User: What surface of the target, a type II toxin-antitoxin system RelE/ParE family toxin, does this antibody Fv cover?

Target: MAIKTFRQSWLEEFWHTGKHKRAPAELEARLLRKMDMLNRAAALKDLQAPPSNRLHALRGDREGQWAISVSGSWRLCFRFQAGDIFDLELVQYH

Starting Fv: VH: EVQLQQSGPELVKPGASVKISCKASGYISDDLYDNWMKQSPEKSLEWIGEIDLLDQKTTDNQKFKAKATLTVDKSSSTAYMQLKSLTSEDSAVYYCARDSTLYWGQGTSVTVSS VL: DIVLTQSPASLAVSLGQRATISCRASESNPDAKFASRQWYQQKPGQPPKVLIYALDYLFSGVPARFSGSGSGTDFSLNIHPVEEDDIAMYFCQQYFQGLTTFGGGTKLEIK

Backbone model:
């Protein structure tokens, strides 16, 4: 499984460099670890571990997307297609 | 190795409040949420609610919303649960748990007596 | 609200045999099959201890004679072979859409 595309160019820069001014500073280390999980998982089911990922399918305007938690209010949202991650995006839920 | 240390037992009178603490020692790789549970003498486990340790957002079991208030001190990674307007029905052992309930504290006994 | 129905409430098993404990979630939402599901062991005077997380992942240090499985909203804990150290209470638990729910518990005894 690999991250193939990003919805946010800053997130793609962050993934490749480990730092970006738009990344919430207190989330940086955790965000990188979660993105590494997405990039290394063998299957979508593996993202259920750890349970704090809270892997779930999204609905409504985001139908066809999945999310994992970075914090209580921040999520990584993505599409899962042909064994790979697409349209990866960091989203804050209110 | 992760250990969660809870504050000691409480013996209180009806109508009082108590505040239970929960502090982690050691490394927790995915320390996102602190959860609180009640275990009454009947041995059933009930979820009270959770708090995000970073942004302090709470999700509460509706049954406990008026009873329990969850807070966190981010600088010490200490979570707190305050129980108010105590009655004998609140007498139980209370647990905290981290990493989506994978690591549990030792429990805090609360006894409400006249 | 989601109810977890855990069965049986009490189970007596001979040493070396298999014990199976079942848990069923009341939720009918098709996405409930992706709920996070755990099994806990609790001995008298101790906090619950996780055995299985995310349906079938064995927690570090837990003996391989414990295993988890499930289909849809039904999931189970299997203990084989049962040993004397397994005398305890067992709880299932589920996280789904912001809610954490526990089953009623199963007391395991050796006959």
């Amino acid at each position: 499984m690999a991250i193939k595309t990003f919805r946010q160019s800053w997130l793609e820069e962050f993934w490749h460099t480990g730092k970006h001014k738009r990344a919430p500073a207190e989330l940086e280390a955790r965000l990188l670890r979660k993105m590494d999980m997405l990039n290394r998982a063998a299957a979508l089911k593996d993202l259920q571990a750890p349970p704090s990922n809270r892997l779930h399918a999204l609905r409504g305007d985001r139908e066809g997307q999945w999310a994992i938690s970075v914090s209580g209010s921040w999520r990584l949202c993505f599409r899962f297609q042909a064994g790979d991650i697409f349209d990866l995006e960091l989203v804050q839920y209110h | 190795e992760v250990q969660l240390q809870q504050s000691g037992p409480e013996l209180v009178k009806p109508g009082a409040s108590v505040k239970i603490s929960c502090k982690a020692s050691g490394y927790i790789s995915d320390d996102l949420y602190d959860n609180w549970m009640k275990q009454s003498p009947e041995k059933s486990l009930e979820w009270i609610g959770e708090i995000d340790l970073l942004d302090q957002k709470t999700t509460d079991n509706q049954k406990f919303k008026a009873k329990a208030t969850l807070t966190v001190d981010k600088s010490s990674s200490t979570a707190y649960m305050q129980l108010k307007s105590l009655t004998s029905e609140d007498s139980a052992v209370y647990y905290c748990a981290r990493d989506s309930t994978l690591y549990w504290g030792q429990g805090t006994s609360v006894t409400v007596s006249s | 609200d989601i109810v977890l129905t855990q069965s049986p409430a009490s189970l007596a098993v001979s040493l070396g045999q298999r014990a199976t404990i079942s848990c069923r979630a009341s939720e009918s939402n098709p996405d409930a099959k992706f709920a996070s599901r755990q099994w806990y062991q609790q001995k008298p005077g101790q906090p619950p201890k996780v055995l299985i997380y995310a349906l079938d992942y064995l927690f570090s240090g837990v003996p391989a004679r414990f295993s988890g499985s499930g289909s849809g909203t039904d999931f189970s804990l299997n203990i084989h072979p049962v040993e004397e150290d397994d005398i305890a209470m067992y709880f299932c638990q589920q996280y789904f859409q912001g809610l954490t729910t526990f089953g009623g518990g199963t007391k395991l005894e050796i006959k």

Model: It covers a patch rich in basic side chains. Each chain is numbered sequentially, with H: marking heavy-chain residues, L: light-chain residues and no prefix the target's. The heavy chain reaches from the helix bearing E26 and R30 to the loop at G72 and S73, while the light chain lies along K45 to R59. Both touch P51 and R54. All structures and binding outcomes here are computed, not measured.

User: What comes of H:Y33->E, H:K57->S and H:L102->Y?

Model: This mutant scores far below the starting design, which remains the baseline. H:Y33 lay against R54 and G72, H:L102 against P51, and H:K57 only grazed the target. The mutant has no reliable placement, so the cause is unclear.

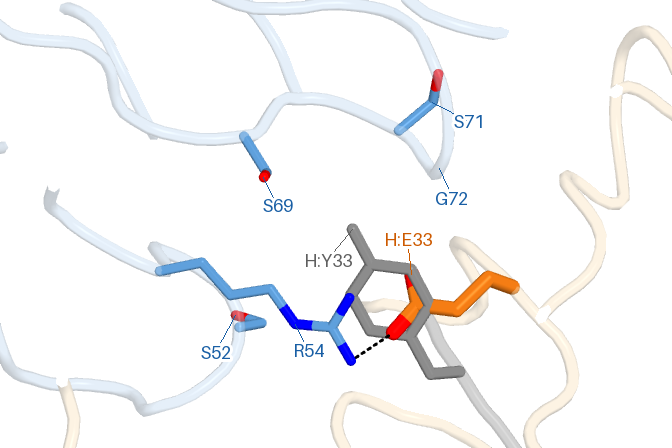
H:Y33->E near R54 and G72, with the old side chain gray, the new one orange and target residues blue. Each close-up shows one of several predicted models, with close polar atoms joined by dashes; only those that persist from model to model count as bonds in the text.

User: And H:D30->N, H:Y33->N and H:D55->H?

Model: Predicted binding is much worse, with no dependable pose. H:D30 formed a salt bridge with K34, and H:D55 hydrogen-bonded to S73. Removing these acids and an aromatic ring may cost too much on a basic surface.

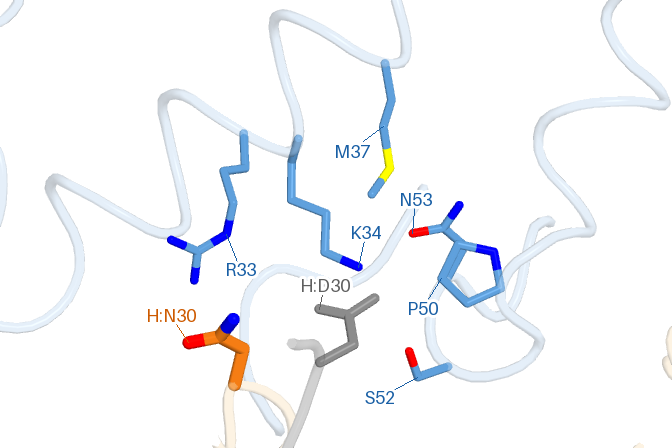
H:D30->N near K34, P50 and S52.

User: What about H:D30->R with H:D52->R?

Model: The pair is computed to be highly unfavorable, and its position is uncertain. The aspartates engaged K34 and the G72 backbone. Bulky, positive arginines might be repelled by the target's own positive charges.

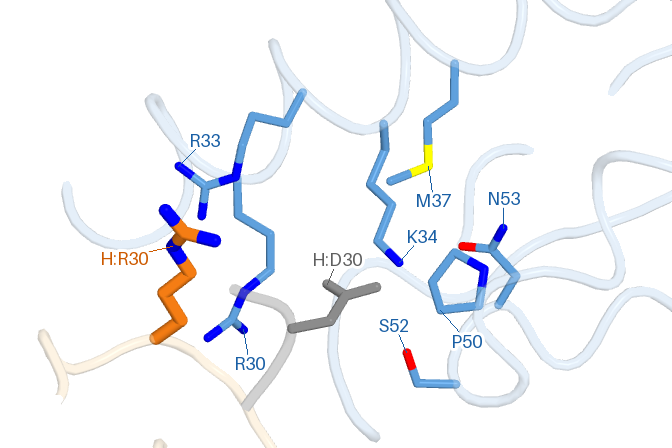
H:D30->R near R30, R33 and K34.

User: How do H:K57->Y, L:F34->Y and L:Q97->E fare?

Model: The modelled interface improves, making this the baseline. L:F34 touched Q48 and W66, whereas the tyrosine rests on A57, L58 and R59, with its hydroxyl available for the new hydrogen bond to E63. L:E97, in a previously idle position, takes over the R59 salt bridge from L:D31. H:Y57 only brushes S73, so the light-chain mutations seem likelier contributors.

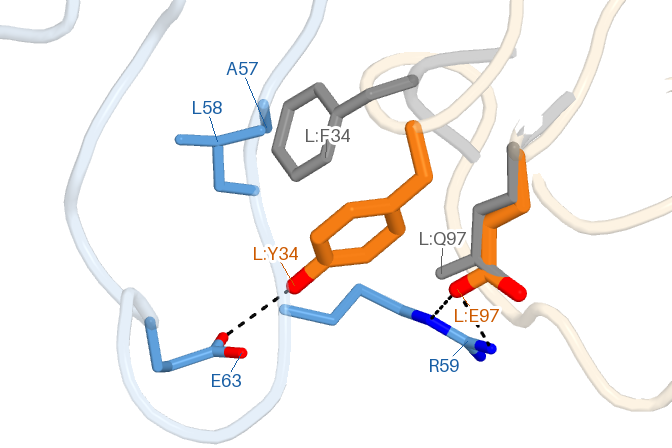
L:F34->Y and L:Q97->E beside A57, L58, R59 and E63.

User: Suppose we take H:Y57->K and L:Y34->A.

Model: That scores far below the baseline and lacks a trustworthy pose. The starting design tolerated H:K57, so suspicion falls on L:A34, which has neither a ring to cover A57 to R59 nor a hydroxyl for E63.

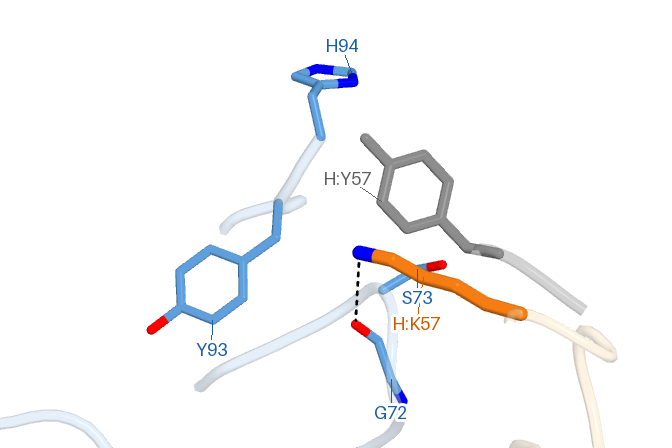
H:Y57->K near G72, S73, Y93 and H94.

User: What do H:D30->Y and H:L102->I do?

Model: The mutant is predicted to bind worse. H:D30, paired with R33 in this baseline, gives way to a ring lying on A29, R30 and R33. H:D31 picks up salt bridges to both arginines, but H:L32 leaves R30 and S52, perhaps a poor trade. H:I102 still touches P51.

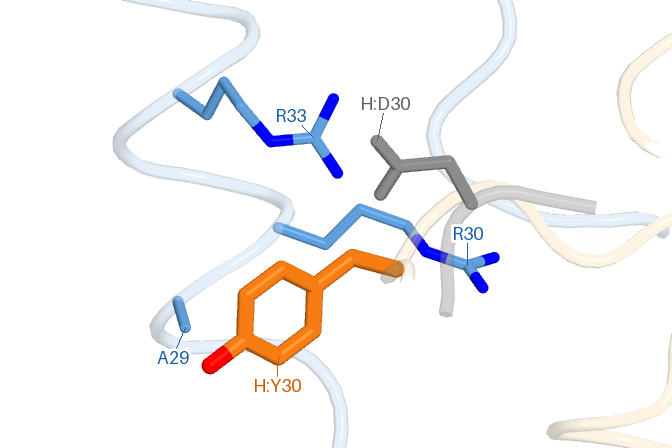
H:D30->Y beside A29, R30 and R33.

User: And H:L32->K with L:Y57->L?

Model: The modelled interface deteriorates. H:L32 sat against R30 and S52, while the lysine scarcely reaches R30, a like charge. L:Y57 covered K45 and Q48, while the leucine just skims A49. The binder shifts and L:K33 loses A57 and W66, suggesting a generally looser fit.

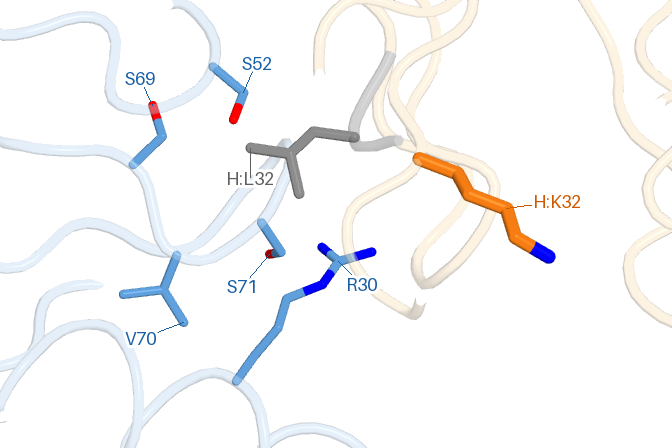
H:L32->K near R30 and S52.

User: What happens with L:Y57->K and L:Y95->E?

Model: They are computed to be unfavorable. L:E95 adds a salt bridge to R54, which the tyrosine rested against, and L:K57 touches A49 instead of K45 and Q48. However, H:Y33 loses R54 and H:L102 loses P51. The new charge pair apparently cannot repay the lost packing.

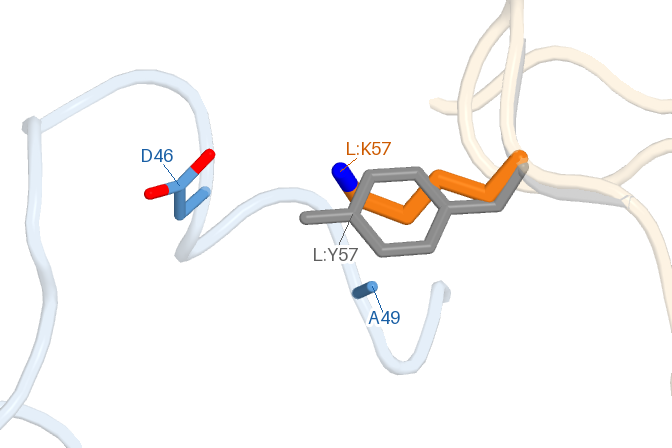
L:Y57->K near D46 and A49.

User: How about H:L32->T, H:D52->E and L:K33->R?

Model: The mutant scores about level with the baseline, which stays. The longer H:E52 keeps the G72 backbone bond and reaches R30 for a salt bridge. The smaller H:T32 gives up leucine's packing, and L:R33 exchanges A57 and W66 for a hydrogen bond to Q48. Gains and losses may cancel.

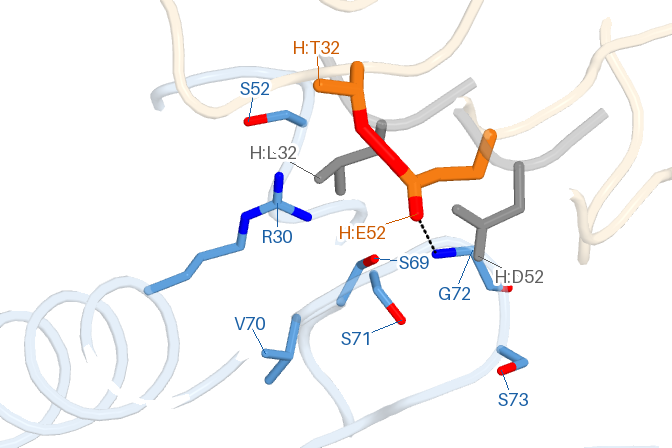
H:D52->E and H:L32->T near R30, S52, S71 and G72.

User: What follows from H:Y33->R and L:S36->L?

Model: Predicted binding is better, and both mutations join the baseline. H:R33 keeps tyrosine's contacts with R54, G72 and S69, and swaps a backbone hydrogen bond at S71 for one at S52. It sits near the like charge of R54, which H:E50 may offset. L:L36 adds nonpolar contact with R54 where serine had no stable contact. Either mutation could be responsible.

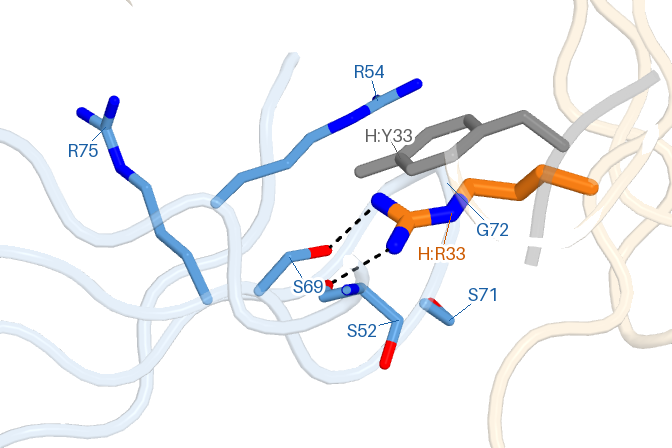
H:Y33->R among S52, R54, S69, S71 and G72.

User: And H:Q56->I, L:N29->D and L:D31->H?

Model: This mutant scores above the baseline and replaces it. L:D29 turns a glancing contact with R59 into a salt bridge. L:D31 had no lasting contact, but histidine, which can both donate and accept hydrogen bonds, bonds to R59 and E63 and lies against A57 and R59. Position H:56 stays off the target, so the gain probably comes from the light chain.

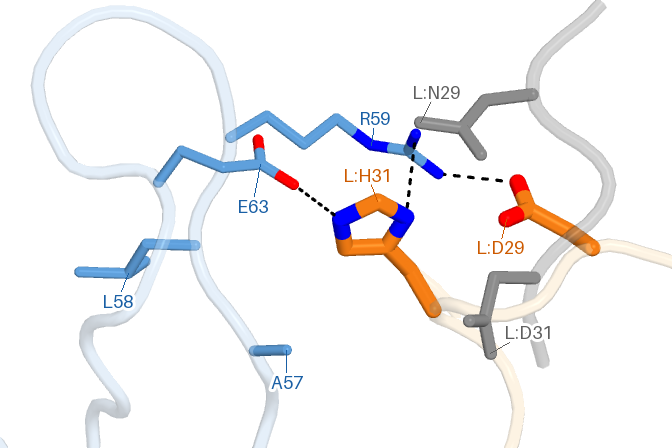
L:D31->H and L:N29->D beside A57, R59 and E63.

User: What about H:S100->D, L:F96->Y and L:T100->H?

Model: The modelled interface deteriorates sharply. H:D100 gains a salt bridge to R54 but loses serine's hydrogen bond to the S52 backbone. L:Y96 now bonds to R59 and L:H100 grazes R54, while L:H31 loses its bonds to R59 and E63.

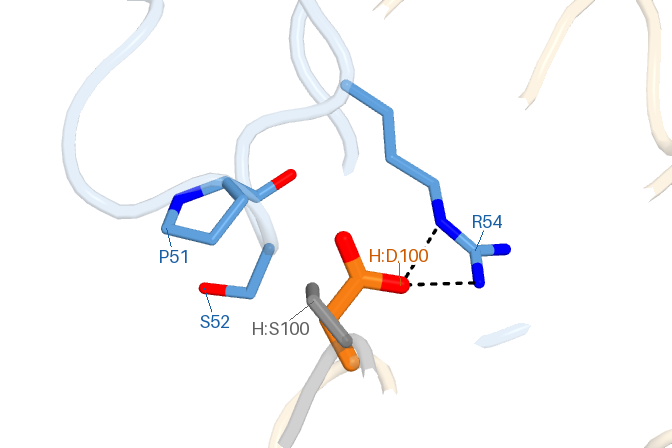
H:S100->D beside P51, S52 and R54.

User: And H:S100->D and L:T100->H with L:L99->T?

Model: This too is predicted to bind much worse. Position L:99 makes no steady contact either way. H:D100 makes the same trade and L:H31 loses the same bonds, so L:Y96 is not needed for that loss.

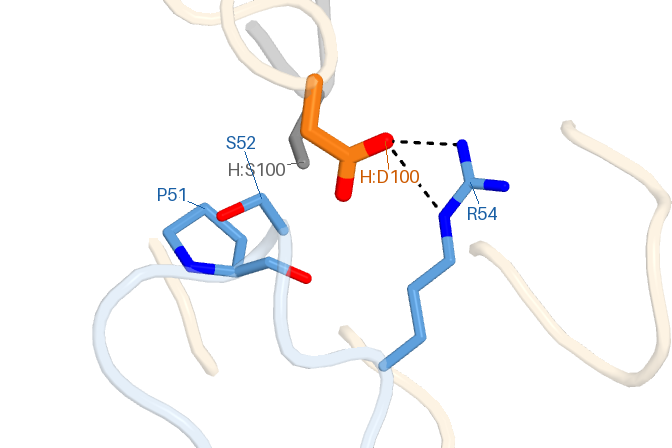
H:S100->D near P51, S52 and R54.

User: What if H:S100->D comes with H:I28->T and H:L32->P?

Model: It scores far below the baseline. H:T28 stays clear of the target and H:P32 meets R30 more fully than leucine did, yet the S52 backbone bond and the L:H31 bonds vanish again. H:D100 is the common suspect, though never tested alone. A carboxylate cannot donate a hydrogen bond as serine does, and pairing with R54 may disturb the neighboring loops.

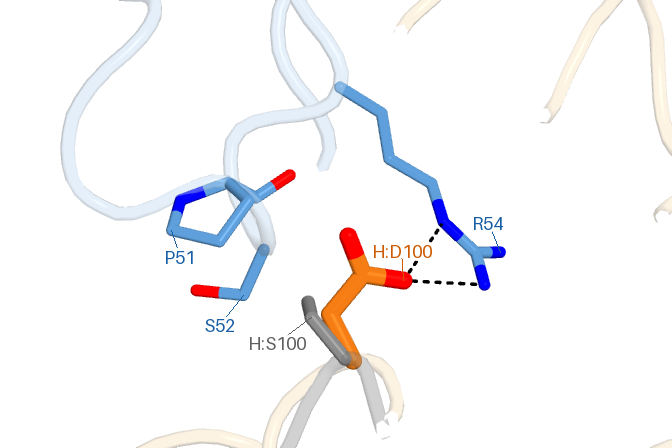
H:S100->D with target residues P51, S52 and R54.

User: How do H:D55->L and L:Y57->G turn out?

Model: They are computed to be strongly unfavorable, leaving no credible pose. Leucine cannot reproduce the hydrogen bonds from H:D55 to S71, G72 and S73. Glycine removes a tyrosine that covered A49 and bonded to the K45 backbone. Either loss might matter.

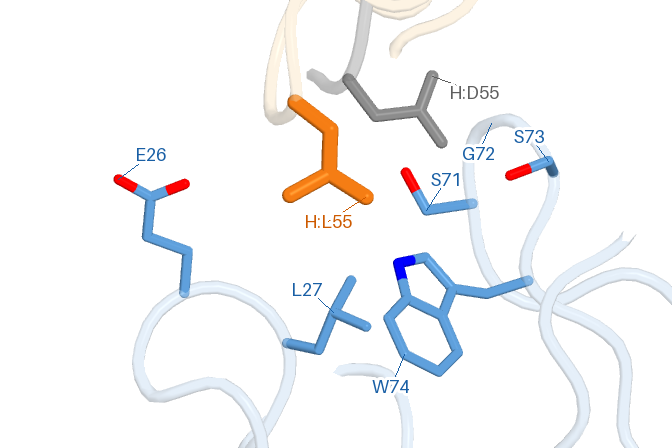
H:D55->L near S71, G72 and S73.

User: Which design is best overall?

Model: The one carrying H:Y33->R, H:Q56->I, H:K57->Y, L:N29->D, L:D31->H, L:F34->Y, L:S36->L and L:Q97->E. It is predicted to bind far better than the start, with a confidently modelled interface.

Final Fv: VH: EVQLQQSGPELVKPGASVKISCKASGYISDDLRDNWMKQSPEKSLEWIGEIDLLDIYTTDNQKFKAKATLTVDKSSSTAYMQLKSLTSEDSAVYYCARDSTLYWGQGTSVTVSS VL: DIVLTQSPASLAVSLGQRATISCRASESDPHAKYALRQWYQQKPGQPPKVLIYALDYLFSGVPARFSGSGSGTDFSLNIHPVEEDDIAMYFCQQYFEGLTTFGGGTKLEIK

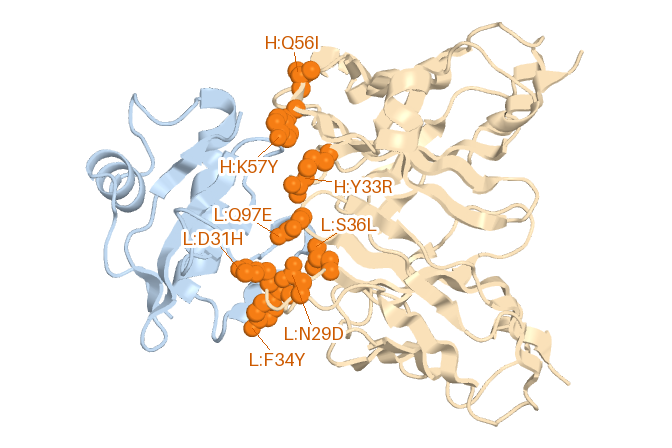
The final complex, with the target pale blue, the binder pale orange and side chains that differ from the start as orange spheres.

User: What does this target want from a binder?

Model: The predictions favor acids facing its basic residues: H:D30 at R33, H:E50 at R54, L:D56 at K45, and L:D29 and L:E97 at R59. They also favor hydrogen-bonding side chains, with H:D52 and H:D55 at the G72 loop, H:S100 and H:R33 at the S52 backbone, and L:H31 at R59 and E63. Packing comes from tyrosines at L:34, L:57 and L:95, and from leucines at L:36 and H:102 around P51.

Since the mutations came in groups, individual roles are inferred. Still, the predictions argue against replacing the acids at H:30 and H:55, introducing arginine at H:52, stripping away those tyrosines, or adding acids beside R54 at H:100 or L:95, where a new salt bridge comes with lost contacts elsewhere.